Side-chain substitutions in a nanobody against the AMT1 carrier domain

The target was the carrier domain of AM-toxin synthetase AMT1 from Alternaria alternata.

Target sequence: PPVTDMEKHVQKLWARVLTLENAGEISLDDSFIRLGGDSIAAMKLVSLAAKAGLGLTVAQIFRHTKLEDQARHVTLLT

Starting nanobody, numbered sequentially along the chain: QVQLVESGGGLVQAGGSLRLSCAASGSTFSLYAFGWYRQAPGKQRELVAAIDSRGRTDYADSVKGRFTISRGNAKNTVYLQMNSLSVEDTAVYYCAALRFRIDRRTGVIEPSDYWGQGTQVTVSS

This is the structural model for those sequences.
Amino acid sequence: PPVTDMEKHVQKLWARVLTLENAGEISLDDSFIRLGGDSIAAMKLVSLAAKAGLGLTVAQIFRHTKLEDQARHVTLLT
Amino acid sequence: QVQLVESGGGLVQAGGSLRLSCAASGSTFSLYAFGWYRQAPGKQRELVAAIDSRGRTDYADSVKGRFTISRGNAKNTVYLQMNSLSVEDTAVYYCAALRFRIDRRTGVIEPSDYWGQGTQVTVSS
């Protein structure tokens, strides 16, 4: 389970993008791709993150597919 | 590497239509997924439409039924047909392209994303 505030934020965004009802069941070592993320889902994740003030690129989503790793690479938008 | 050039933007009255084009060069078009994002003044970029390499599409709720994304593989061009425009659609529209390559040596996924410079759409009341 996620521990940091950022990990929890990313967990919620994944659940929305992947249409998962139980966000809390996504663990730190789960993979965006293994949970069904594809190119469209990644583009949606970039957009939803930006609306939440978080910077994340498609490249980072796929370079860091594990929840824990991806959360470490999110930036704050001004 | 891919270069993307958007065109088709401009000034249009509310209720009108525009068609945006995104011409892609420099790589194999059929392997890419594409998205149209928009950014209004003072707001973050948002995805309005996406199309993957197999032709599956998705749309933001705010544009469903009004916008249609399509791809013309023979012309290496992605289109966004925008109908029933309103002032809330005013933004700079960006085309984005992405694909994944797997490095055979390491098995690592090597993602690529490219962005155009944007085209302005202004909807007057």

Every structure and effect on binding below is a computed estimate, plausible perhaps, but never measured.

1. With tyrosine in place of Ala33 in CDR1 and isoleucine in place of Pro111 in CDR3, the binder's predicted grip loosened greatly. Ala33 had grazed target Ser39 and Met43, while Pro111 had rested against target Ala59 and Phe62. No reliable complex emerged, and neither substitution could be blamed alone.

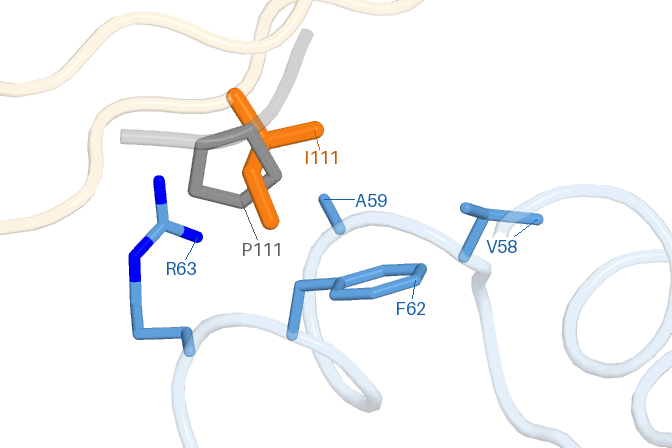
Isoleucine (orange) in place of Pro111 (gray), with target Val58, Ala59, Phe62 and Arg63 in blue. Throughout, dashed lines are the polar contacts of just the one model drawn; some don't hold up in repeat predictions, and the text doesn't count them.

2. Alanine in place of Gly35 in CDR1 and phenylalanine in place of Arg56 in CDR2 made predicted binding far inferior to the baseline, still the starting design. Phenylalanine could not reproduce the salt bridge from Arg56 to target Asp38, and alanine may have crowded target Met43, but the modelled complex was too uncertain to tell.

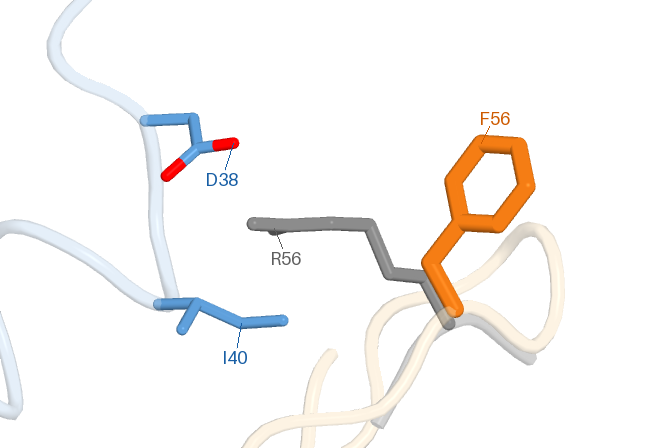
Phenylalanine in place of Arg56, with target Asp38 and Ile40.

3. The binder carrying methionine in place of Phe34 in CDR1 and aspartate in place of Glu110 in CDR3 outperformed the baseline in predicted binding, and both substitutions were kept. Residue 34 only brushed target Met43 before and after, residue 110 had no stable partner, and binder Ala50 lost its contact with target Met43. These contacts did not explain the gain.

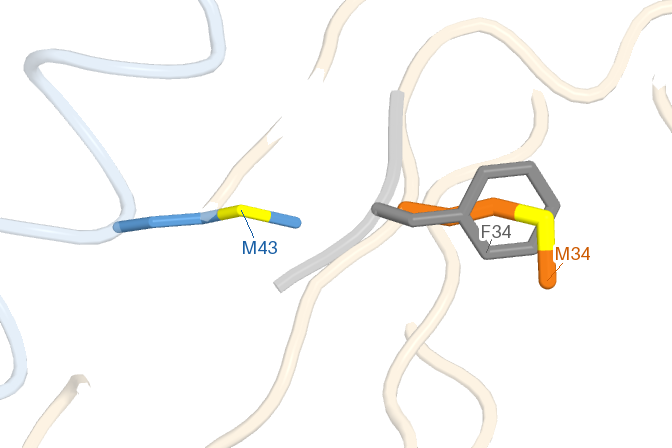
Methionine in place of Phe34, with target Met43.

4. When arginine was introduced in place of Gly55 in CDR2 and leucine in place of Asp113 in CDR3, the modelled complex was weaker. Residue 55 made no lasting contact in either form. Leucine retained the aspartate's contact with target Val58 and also reached target Met43, so extra hydrophobic contact did not guarantee improvement.

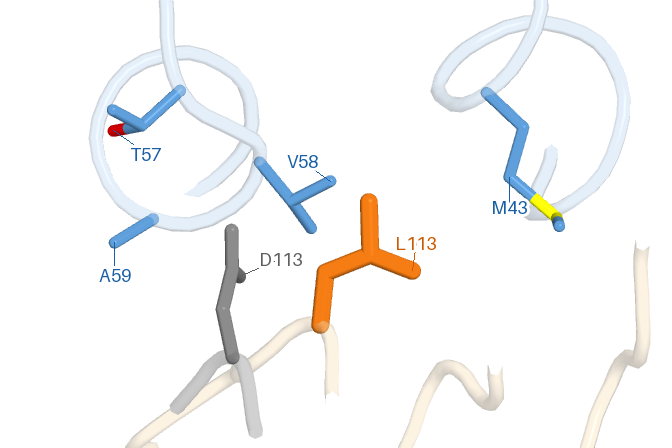
Leucine in place of Asp113, with target Met43, Thr57, Val58 and Ala59.

5. The variant with tyrosine in place of Arg104 in CDR3 roughly kept its predicted affinity and was not adopted. Neither side chain engaged the target steadily, which probably explained why an aromatic ring could replace a positive charge.

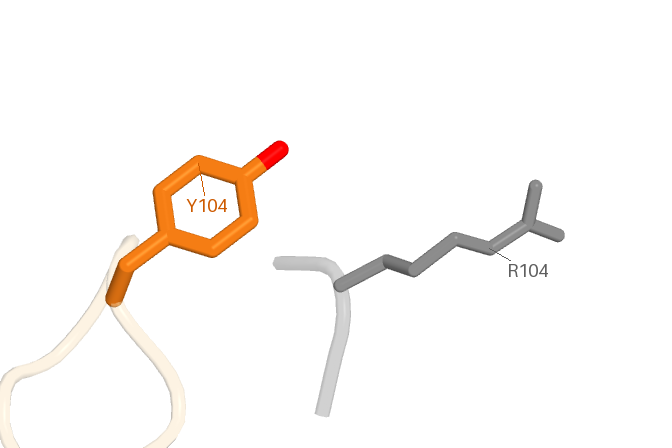
Tyrosine in place of Arg104, with the old binder laid onto the new pose and no target residue near enough to draw.

6. With tyrosine in place of Arg99 and glutamate in place of Asp110, both in CDR3, the variant was expected to bind more avidly, and it became the baseline. Position 110 thus regained its starting residue. Neither position held a steady target contact before or after, so any effect was presumably indirect, perhaps through loop shape.

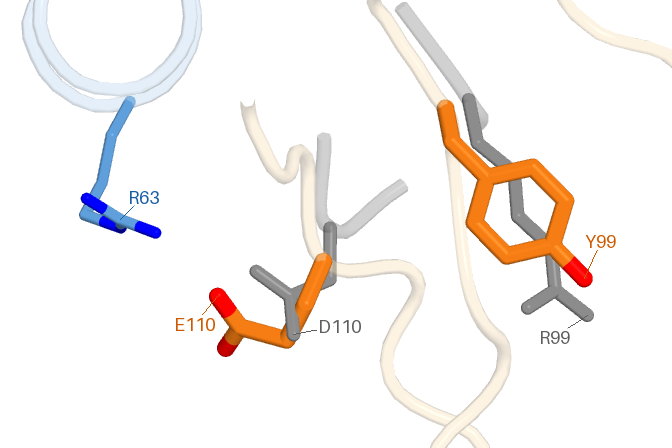
Glutamate in place of Asp110 and tyrosine in place of Arg99, with target Arg63.

7. With aspartate in place of Pro111 and proline in place of Ser112, the computed grip loosened sharply. Pro111 had lain against target Ala59, Phe62 and Arg63, with a backbone hydrogen bond to the last, while Ser112 had skimmed target Ala59. No dependable arrangement was found. A charge on this largely nonpolar patch, or a backbone stiffened at a new point, could have been responsible.

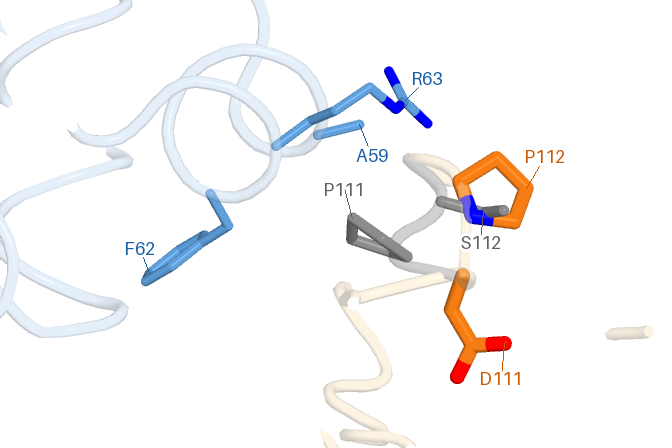
Aspartate in place of Pro111 and proline in place of Ser112, with target Ala59, Phe62 and Arg63.

8. Leucine in place of Asp113, now alone, made predicted binding inferior to the baseline. In this baseline the aspartate touched target Val58 and Ala59 and hydrogen-bonded to their backbone, whereas leucine merely touched Val58. Binder Pro111 also lost its hydrogen bond to target Arg63, and binder Leu98 parted from target Phe62. Together these losses may have accounted for the decline.

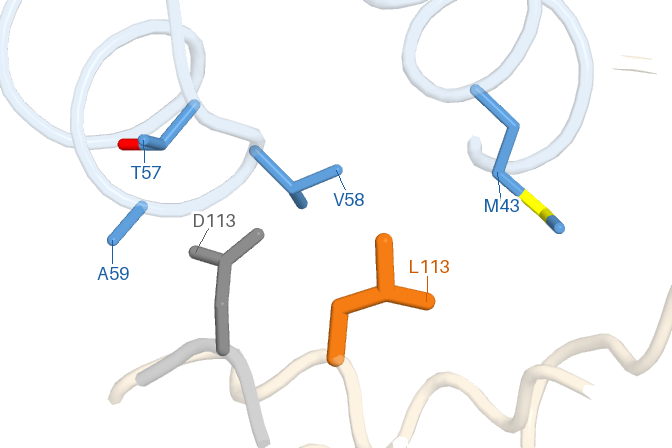
Leucine in place of Asp113, with target Met43, Thr57, Val58 and Ala59.

9. The binder carrying glutamine in place of Asp58 in CDR2 and tyrosine in place of Asp113 fell far below the baseline in predicted binding. Neutral glutamine touched target Ile40 and Lys44 but gave up the salt bridge to that lysine. Tyrosine stayed against target Val58 without the aspartate's hydrogen bonds. Either loss could have mattered.

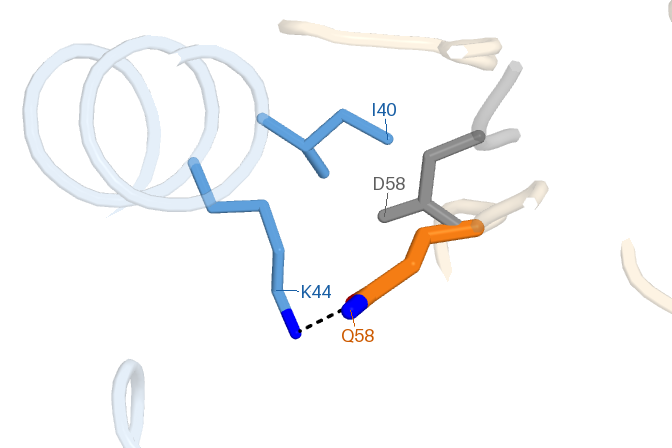
Glutamine in place of Asp58, with target Ile40 and Lys44.

10. When isoleucine was introduced in place of Asp113, the modelled complex was much weaker. As with leucine, the hydrogen bonds to target Val58, Ala59 and Arg63 disappeared, as did the contact between binder Leu98 and target Phe62. New contacts, from binder Glu46 to target Lys51 and binder Pro111 to target Val58, apparently did not compensate.

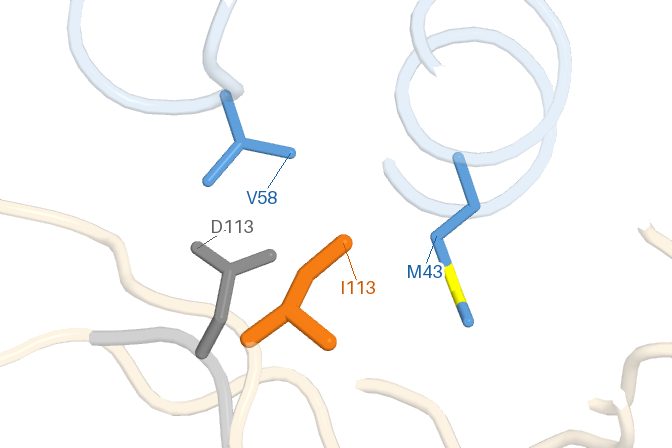
Isoleucine in place of Asp113, with target Met43 and Val58 and the old binder laid onto the new pose.

11. The variant with isoleucine in place of Thr57 in CDR2 and valine in place of Asp113 roughly kept its predicted affinity, and the baseline stood. Binder residue 57 only grazed target Ile40 either way. The same hydrogen bonds vanished again, so their loss alone could not explain the earlier declines. This time binder Leu98 stayed on target Phe62, and new contacts formed with target Met43, Phe62 and Leu77. That packing may have compensated, though neither substitution could be credited separately.

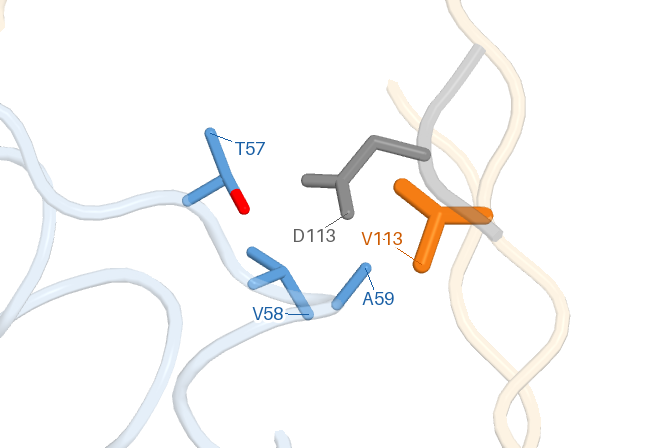
Valine in place of Asp113, with target Thr57, Val58 and Ala59.

12. With phenylalanine in place of Pro111, the variant was expected to bind more avidly, and it became the baseline. The new ring covered the same target residues, Ala59, Phe62 and Arg63, while binder Gln44, Leu98 and Phe100 gained contacts with target Leu77, Met43 and Ile33, respectively. A broader aromatic surface and this added packing plausibly outweighed the hydrogen bonds lost from residue 111 to target Arg63 and from Asp113 to target Val58.

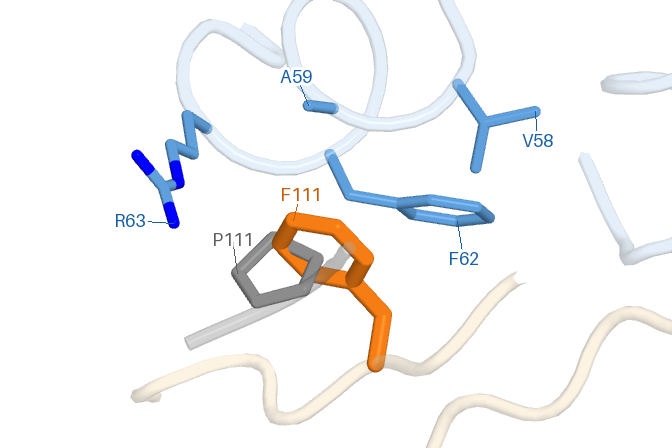
Phenylalanine in place of Pro111, with target Val58, Ala59, Phe62 and Arg63.

13. With phenylalanine in place of Met34 and glycine in place of Asp58, the binder's predicted grip loosened markedly. Residue 34 still only brushed target Met43. Glycine, lacking a side chain, lost the salt bridge to target Lys44 and most contact with target Ile40. Binder Tyr37 also lost its hydrogen bond to target Met43, and binder Asp52 approached the like charge of target Asp38. Glycine seemed the likelier cause, but was not tested alone.

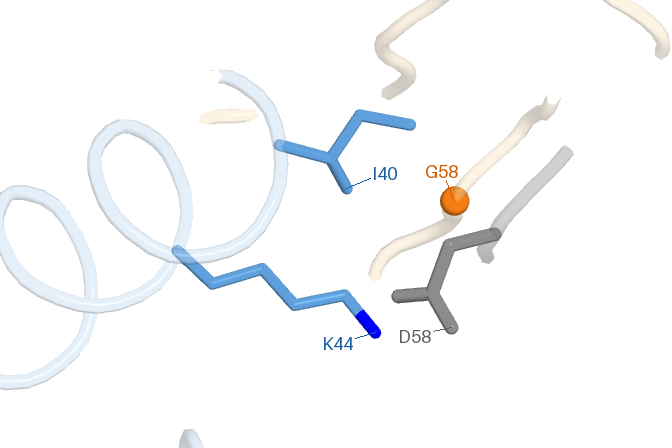
Glycine in place of Asp58, with target Ile40 and Lys44.

14. Tyrosine in place of Ile109 in CDR3 made predicted binding far inferior to the baseline. It kept contact with target Phe62 and added a hydrogen bond to that residue's backbone. However, binder Phe100 lost target Asp38 and Ser39, and binder Phe111 lost target Arg63, suggesting that the larger ring displaced its neighbours.

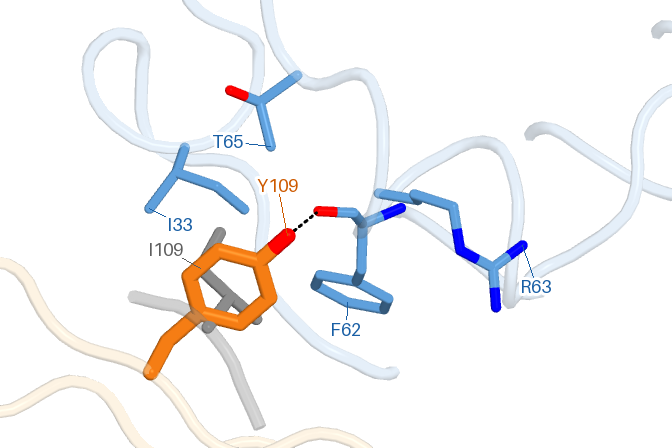
Tyrosine in place of Ile109, with target Ile33, Phe62, Arg63 and Thr65.

15. The binder carrying leucine in place of Ala33 and aspartate in place of Phe111 greatly underperformed the baseline in predicted binding. No trustworthy complex was obtained. Aspartate removed the ring lying on target Ala59, Phe62 and Arg63, and leucine may have crowded target Ser39 and Met43, but their effects could not be separated.

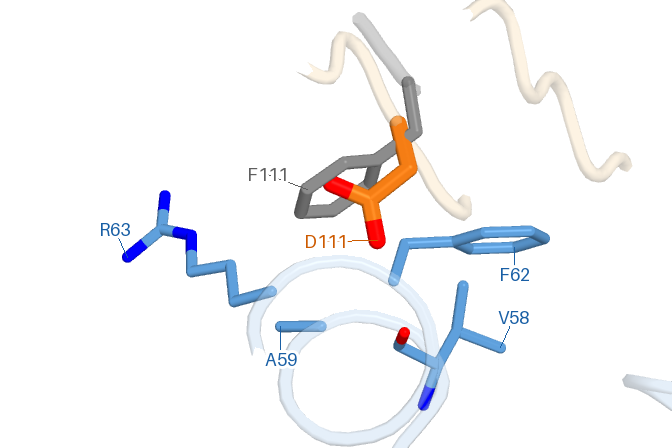
Aspartate in place of Phe111, with target Val58, Ala59, Phe62 and Arg63 and the variant laid onto the earlier design's pose.

16. The variant with methionine in place of Phe100 in CDR3 kept about the same predicted affinity and was not adopted. Phenylalanine had touched target Ile33, Asp38, Ser39 and Phe62, whereas methionine held only Phe62. Binder Ile109 picked up target Ile33, perhaps making up the difference.

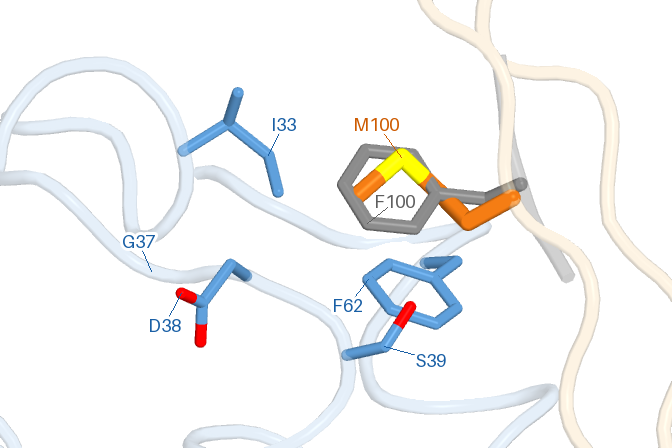
Methionine in place of Phe100, with target Ile33, Gly37, Asp38, Ser39 and Phe62.

The best design overall was variant 12, predicted to bind far better than the start. It carried methionine in place of Phe34, tyrosine in place of Arg99 and phenylalanine in place of Pro111.

Final sequence: QVQLVESGGGLVQAGGSLRLSCAASGSTFSLYAMGWYRQAPGKQRELVAAIDSRGRTDYADSVKGRFTISRGNAKNTVYLQMNSLSVEDTAVYYCAALYFRIDRRTGVIEFSDYWGQGTQVTVSS

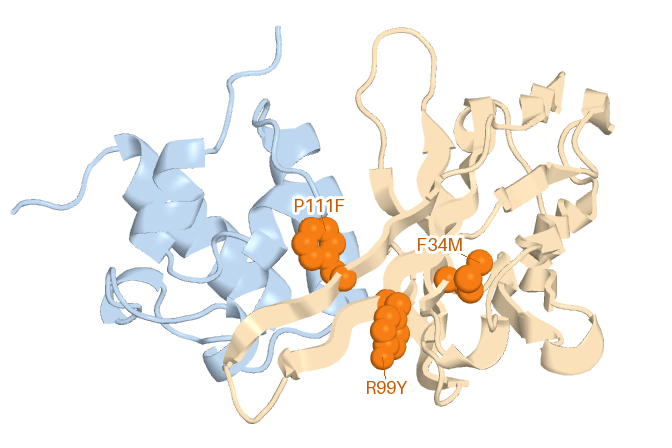
The final complex, with the target pale blue, the binder pale orange and the side chains that differ from the start as orange spheres.

For this target, the predictions favored a hydrophobic CDR3 face, with binder Leu98, Phe100, Ile109 and Phe111 gathered around target Phe62. Phenylalanine at 111 was the only gain traced to a single substitution, and methionine was tolerated at 100. Binder Met34 and Tyr99 each arrived in a pair and had little or no target contact. The favored design also matched charges through CDR2, with binder Arg56 against target Asp38 and binder Asp58 against target Lys44. Framework Tyr37 and Leu47 held target Met43, and framework Gln44 met target Ala50 and Leu77, though these three positions were never varied.

The predictions disfavored tyrosine at binder position 109 and leucine or isoleucine at 113, where aspartate remained the safest choice. On weaker evidence from paired substitutions, they also argued against removing either CDR2 salt bridge, enlarging binder Ala33 or placing a negative charge at 111.